A methionine on a helix of the target, a two-component system response regulator from Desulfonema magnum, offers a binder a long, flexible, greasy side chain to lean on, with other nonpolar residues beside it and charged ones around the rim. The binder here was a 94-residue helical miniprotein. Every structure below, and every gain, loss or tie, is a computational estimate and not a measurement.

Target, possibly a single domain of the protein: MKMKKKIKILIAEDEAIIAMRMEMELKSLGYDVCKPVSTGKKVIKSAENDKPDIVLMDLHLVGKMPGIEAARTIWNNYKIPMIFMTGYQDEELMQKAMELNPVAYLIKPVEICEIEAAIDLAKEKLRIEN

Starting binder: DDDDDENDAIFEILEEVYEKLEKAFKDNPRFDDSDKPDAFLELLEEVVDEKGENNSPSFRRAERRILSPDFLREFYELFEFEIDLLEEEIRRNQ

Structure prediction before any mutation:
């Protein structure tokens, strides 16, 4: 059996142009990409339904649910590796985020090469358990 | 919640234009630079017409926002970027 499974990435980002560009770039690099979601409630629903291998999560999503709360729910329920993005350093937010064992914690603006490196780290964690 | 519905409509319009572009490009990968603005507007009008059959207030707000000069410019730049990616994909697979 040839194991050519594409890594499936869920993007949570509230700015449509940015989310779409990330989706396009990641697809061009060979990843399977879920339709991006823009709120904490929707990222939880997509994590359950689409079963991504990695979640790329903006911690500052629109809507009533903070991104860190959505991330905590996803980690507690599904243990999906997460890569966090934030627009600025906030020591309290970072401490909460690190409790969720993220693969990486990136400061916006984030370049595609930084995302690739973080995904490679997540892939190594997944392969070690296999 | 009305803001969530408007944002959802914006995402849906962008995604559908992207899907139509991919289909059109795979069927006929002949895009001159001079053809891209007309192709973009034609696909956008098609998607807006299809989704506008519901004519909800949140869709109307999303439509107005998408058709604003600044958003259209950024959206068109993204459309060009996708075409570049599709051209590169064809080259790699040949």
């Amino acid at each position: 059996m040839k194991m050519k499974k594409k890594i499936k990435i869920l993007i949570a980002e509230d700015e449509a142009i940015i989310a779409m560009r990330m989706e396009m770039e990641l697809k061009s690099l060979g990843y399977d990409v879920c339709k991006p979601v823009s709120t904490g409630k929707k990222v939880i629903k997509s994590a359950e339904n689409d079963k991504p291998d990695i979640v790329l999560m903006d911690l500052h999503l629109v809507g009533k649910m903070p991104g860190i709360e959505a991330a905590r729910t996803i980690w507690n329920n599904y243990k999906i590796p997460m890569i966090f993005m934030t627009g600025y350093q906030d020591e309290e937010l970072m401490q909460k985020a690190m409790e969720l064992n993220p693969v990486a914690y990136l400061i916006k603006p984030v370049e595609i090469c930084e995302i690739e490196a973080a995904i490679d780290l997540a892939k190594e964690k997944l392969r070690i358990e296999n | 919640d009305d803001d969530d519905d408007e944002n959802d409509a914006i995402f849906e319009i962008l995604e559908e234009v992207y899907e139509k572009l991919e289909k059109a490009f795979k069927d006929n990968p002949r895009f001159d630079d001079s053809d891209k603005p007309d192709a973009f507007l034609e696909l956008l009008e098609e998607v807006v017409d299809e989704k506008g059959e519901n004519n909800s207030p949140s869709f109307r707000r999303a439509e107005r926002r998408i058709l604003s000069p600044d958003f259209l410019r950024e959206f068109y730049e993204l459309f060009e970027f996708e075409i570049d990616l599709l051209e590169e994909e064809i080259r790699r697979n040949q």

In the starting model, Phe11, Leu14, Glu15 and Tyr18 of binder helix 1 lay across the target surface around Ala16 and Met20, and the binder's Asp8 paired with target Lys42. Binder helix 4 brought Phe71, Phe75, Leu78, Phe81, Glu82 and Leu85 against the target stretch from Ile17 through Met24 to Ser28. All swaps were made in the binder, each variant being built on the best design so far.

F11A+F81Y was computed against the starting design and came out negative for predicted binding. Phe11 had rested on target Asp14, Ala16, Ala19 and Ser38, whereas alanine only grazed Ala16. Tyr81 kept target Met24 and Glu25 but let go of Arg21. Losing the ring at 11 probably left a hollow, although the two swaps were not separated.

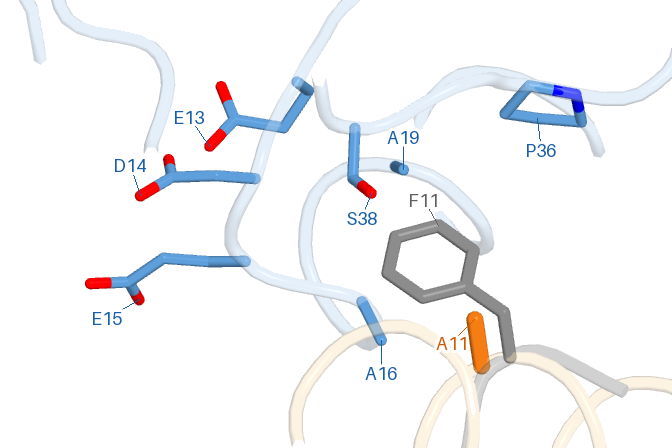
F11A among target residues including Asp14, Ala16, Ala19 and Ser38, with the old side chain gray, the new one orange and the target blue. These views use one predicted model apiece and draw its polar contacts as dashes; the text counts only contacts that most of the models share.

The binder was given D8G+L78E+F81M+R92L, and the predicted outcome was a decline. The pose shifted. Glu78 formed a salt bridge with target Arg21 but gave up leucine's contact with Met24, and Met81 found no stable partner. Gly8 made a backbone hydrogen bond to target Ser38, binder Asp5 took over the pairing with Lys42, and position 92 stayed off the target. The new polar bonds apparently did not repay the lost nonpolar packing.

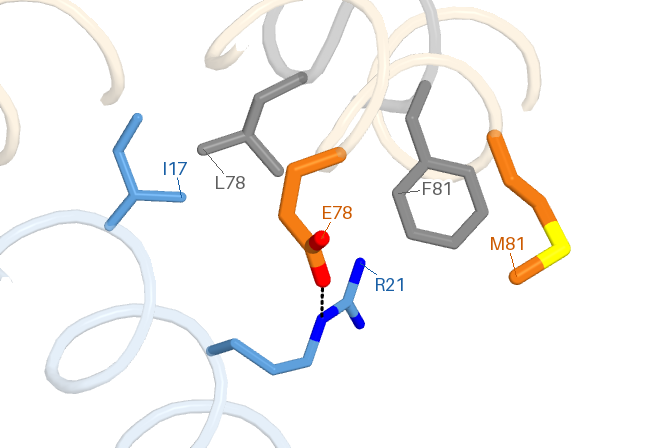
L78E and F81M with target Ile17 and Arg21, the old binder laid onto the new pose.

With D8G+L14F+F81T+R92K, predicted binding deteriorated sharply. Leu14 had reached target Ala16, Ile17 and Met20, but phenylalanine met only Met20, so a larger side chain covered less. Thr81 retained only target Met24, Gly8 lost the Lys42 salt bridge, and Lys92 touched nothing on the target. The blame could not be pinned on any one swap.

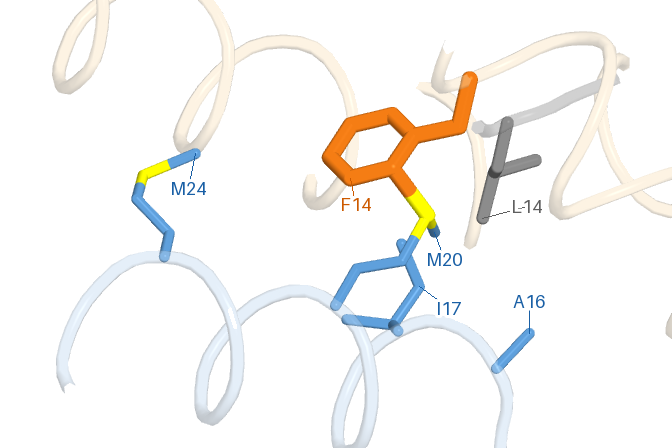
L14F beside target Ala16, Ile17, Met20 and Met24.

Computing L78F+E82D gave a strongly negative result for binding. The complex could no longer be placed with confidence, so there were no new contacts to read. Leu78 had sat among target Ile17, Arg21 and Met24, where a rigid ring may not fit, while aspartate kept a charge at a position that had faced Met24.

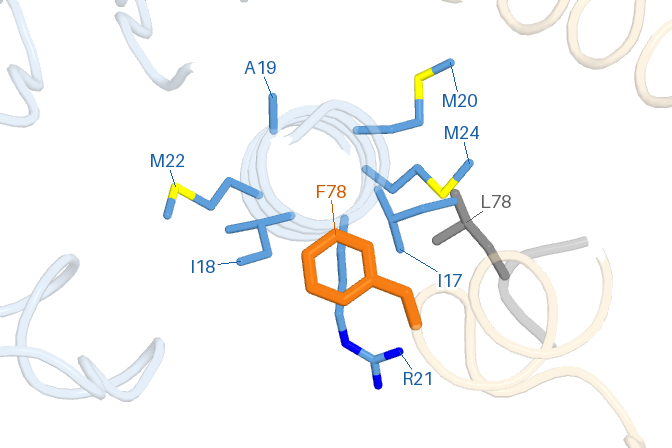
L78F near target Ile17, Arg21 and Met24, the variant laid onto the earlier design's pose.

A single swap, P29I, was made, and the predicted outcome was a steep decline, again without a reliable pose. Pro29 lay in a binder loop away from the target, so contacts do not explain this. Proline restricts the backbone and may have helped hold the helices in place.

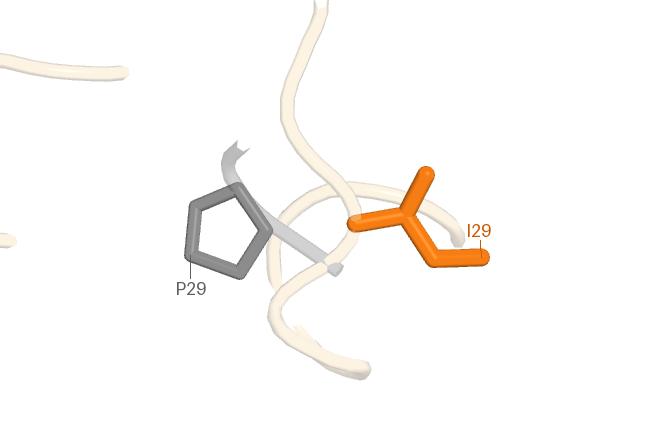
P29I, the variant laid onto the earlier design's pose, with no target residue close enough to draw.

With E82G, predicted binding improved, and this variant became the best design so far. Glu82 had pressed against target Met24, which glycine scarcely reached. Binder Phe11 also gained target Met20 and left Ser38. Since glycine adds no side chain, the benefit plausibly came from removing a carboxylate, which prefers water, from a nonpolar surface.

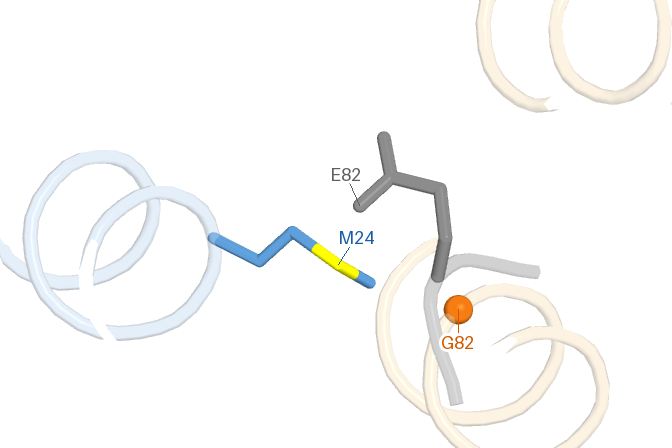
E82G next to target Met24.

D1N+D8Y+Y18V+G82F, computed against the Gly82 design, was negative for binding. Phe82 restored contact with target Met24, but Val18 lost the tyrosine's reach to Met20. Tyr8 exchanged the Lys42 salt bridge for glancing contact with target Lys35 and Lys42, and position 1 stayed marginal. Any benefit of the ring at 82 could have been masked by these losses.

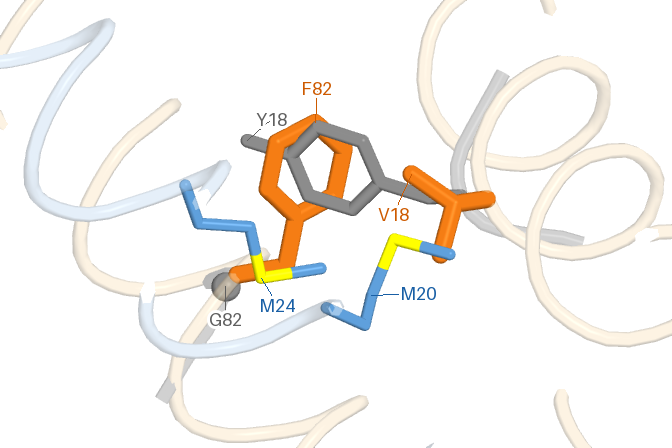
Y18V and G82F with target Met20 and Met24.

The binder received L14S+L85N, and predicted binding fell steeply, leaving no trustworthy pose. In the best design so far, Leu14 covered target Ala16 and Ile17, and Leu85 covered Met24. Small polar side chains are poor partners for such surfaces and also favor helices less than leucine does, so either fit or fold may have suffered.

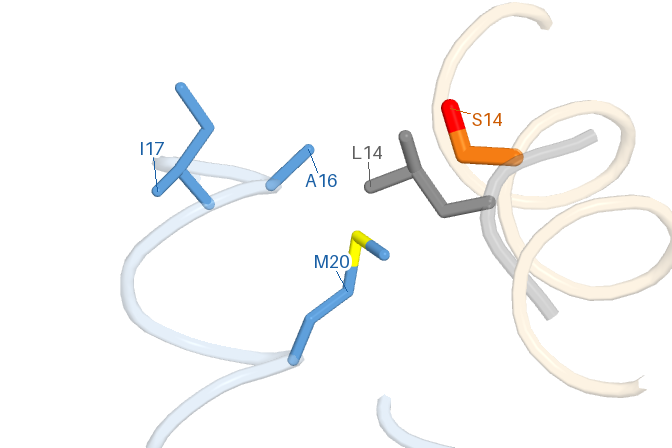
L14S beside target Ala16, Ile17 and Met20.

With F71L, predicted binding deteriorated. Both side chains touched target Ile17, so the partner was unchanged. The broader ring may have covered that isoleucine more fully or better supported the binder's own core.

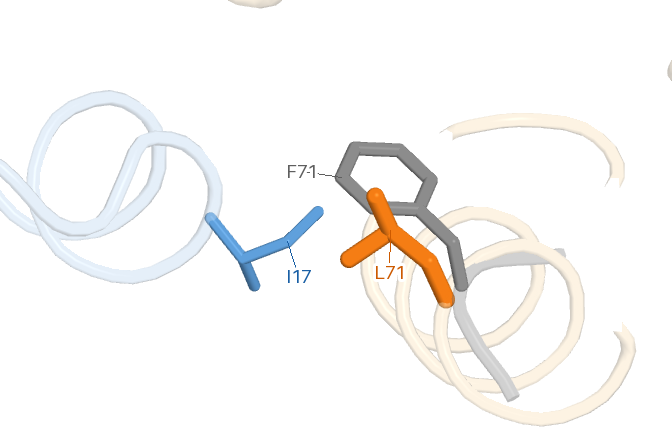
F71L against target Ile17.

F11Y+F81I was computed to be about flat for binding and was not kept. Tyr11 held on to target Met20, Lys35 and Pro36, lost Ala19, and used its hydroxyl to hydrogen-bond with Glu23. Ile81 kept target Arg21 but dropped Met24 and Glu25. A gain at one position may have cancelled a loss at the other, or both may have mattered little.

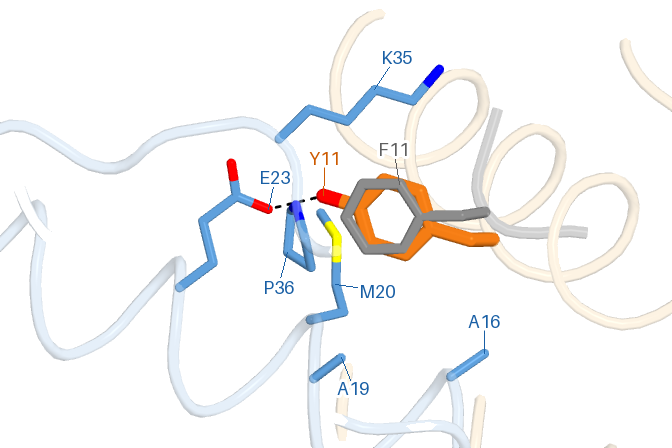
F11Y among target Ala16, Ala19, Met20, Glu23, Lys35 and Pro36.

The swaps D8W+E12W were made, and the predicted outcome was essentially no change, so neither was carried forward. Asp8 and Glu12 had formed salt bridges with target Lys42 and Lys35, respectively. Trp8 merely brushed Lys42 and Trp12 had no lasting contact, but the binder's Glu15 picked up Lys35. These rim charge pairs seemed replaceable, and the bulky rings found little to cover.

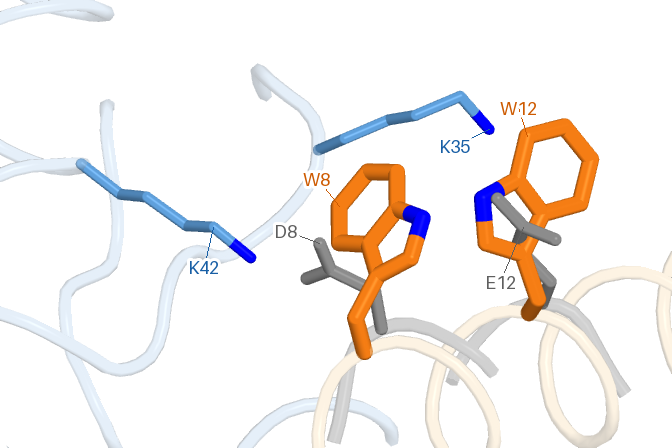
D8W and E12W with target Lys35 and Lys42.

With L14I, predicted binding held steady, and leucine stayed. Isoleucine kept target Ala16 and Ile17 and added Met20, while binder Phe11 and Tyr18 both lost Met20. An aliphatic side chain of the same size seemed simply to redistribute the packing.

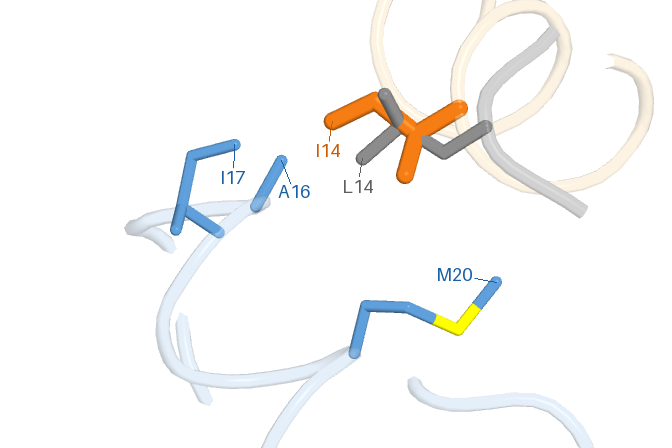
L14I beside target Ala16, Ile17 and Met20.

D4E+G82I was computed to be positive for binding and became the best design so far. Ile82 settled onto target Met24, while Glu4 lost the contact aspartate had made with Thr39. Elsewhere, binder Asp8 hydrogen-bonded to target Ser38, Glu74 reached Ile17 and Phe79 reached Met20, though Leu78 left Met24. A nonpolar partner for the methionine is the likelier source of the gain, but it was not tested alone.

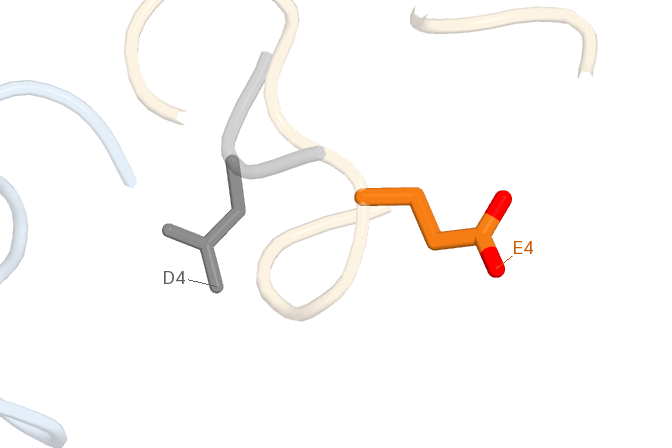
D4E, the old binder laid onto the new pose, with no target residue close enough to draw.

The binder was changed by E74I+E77S, and the predicted outcome was a large decline. Ile74 touched target Ile17 as glutamate had, and Ser77 came just within reach of Arg21. Binder Asp8 lost its bond to target Ser38, and Leu85 slipped off Met24. These modest differences hardly account for the drop. Removing two acids near target Arg21 may have weakened electrostatic attraction.

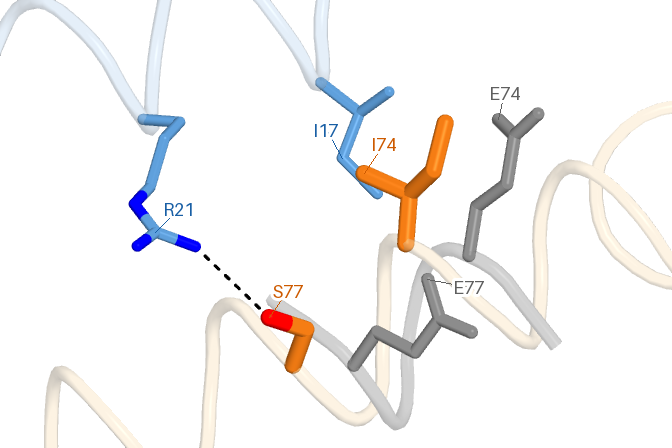
E74I and E77S with target Ile17 and Arg21.

With D2S+L85Q, predicted binding deteriorated. Position 2 had no stable target contact either way. Leu85 had covered target Met24 and Ser28, whereas glutamine only skimmed Ser28, and contacts along binder helix 1 were reshuffled. As with asparagine earlier, a polar amide seemed a poor substitute for this leucine.

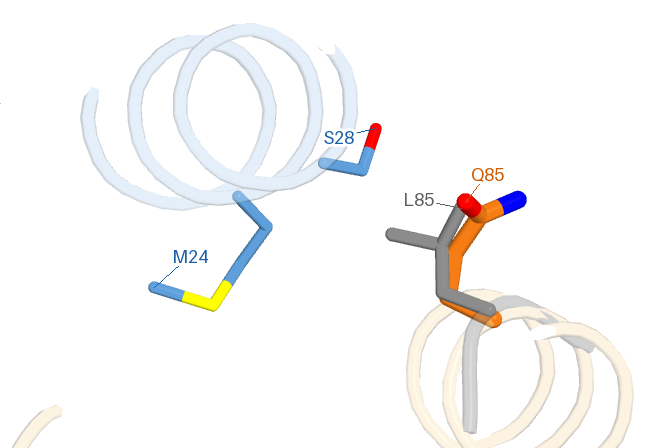
L85Q near target Met24 and Ser28.

R92G was computed to be strongly negative for binding. Neither residue held onto the target, and the only change in contacts was a new salt bridge from binder Glu15 to target Lys35, which does not explain the loss. Arginine may have stabilized the end of helix 4 in this very acidic binder, an idea consistent with the earlier variants carrying leucine or lysine there.

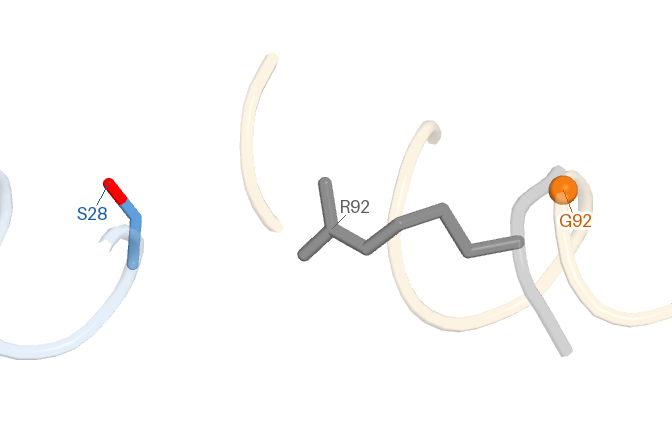
R92G with target Ser28.

The binder was given N7F+F11Y+S58A+E74D, and the predicted outcome was an improvement, so all four swaps were kept. Asn7 had touched target Asp14 and hydrogen-bonded to its backbone. Phe7 gave up that bond but spread over the target's Asp14, Glu15, Ala16, Ala19, Pro36 and Ser38. Tyr11 again bonded to target Glu23, Asp74 stayed on Ile17, and Ala58 was off the interface. Since Tyr11 had earlier been part of a tie, the broad footprint of Phe7 is the most appealing explanation, though no variant isolated it.

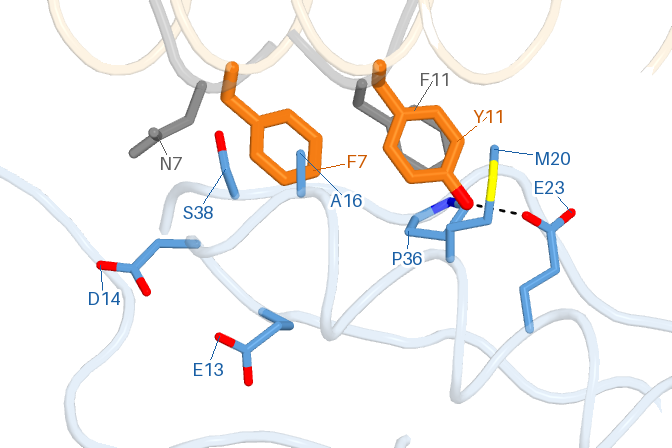
F11Y and N7F among target residues including Asp14, Ala16, Met20, Glu23, Pro36 and Ser38.

That variant was the best overall. It differed from the start by D4E+N7F+F11Y+S58A+E74D+E82I, had a confidently modelled interface, and was predicted to bind far better than the starting design.

Final binder: DDDEDEFDAIYEILEEVYEKLEKAFKDNPRFDDSDKPDAFLELLEEVVDEKGENNSPAFRRAERRILSPDFLRDFYELFEFIIDLLEEEIRRNQ

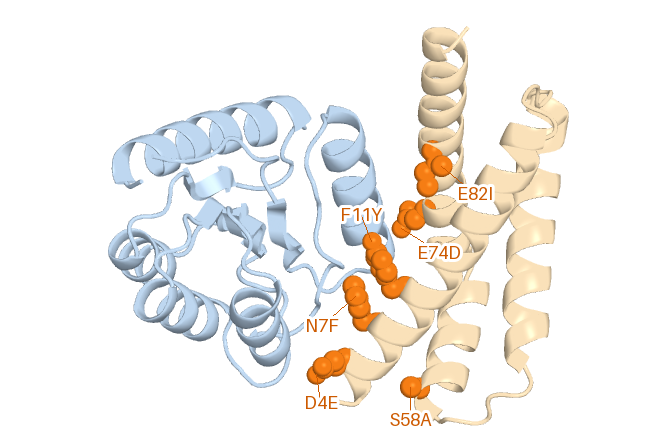
The whole final complex, with the target pale blue, the binder pale orange and the side chains that differ from the start as orange spheres.

For this target, the predictions favor nonpolar coverage of Ala16, Ile17, Met20 and Met24 by two binder helices. On helix 1, that means aromatic rings at 7 and 11 over the surface around target Ala16, Ala19 and Pro36, with tyrosine at 11 able to reach Glu23. It also means leucine or isoleucine at 14, and Tyr18 toward the target's Met24. On helix 4, they favor Phe71 and Leu78 against target Ile17, Phe81 alongside Arg21 and Glu25, and aliphatic side chains at 82 and 85 against Met24.

Charges suit the rim. In the final model, binder Glu4 and Asp8 paired with target Lys42, and binder Arg65 with target Glu15, although the pairing at 8 looked dispensable. The predictions also lean toward keeping acids at binder positions 74 and 77. They argue against an acid at 82 and, on the evidence of combined swaps, against polar residues at 14, 78 or 85, larger rings at 14 or 78, and alanine at 11. Finally, they favor leaving the binder's Pro29 and Arg92 alone, since swapping either was computed to be very costly even though neither had a stable contact with the target.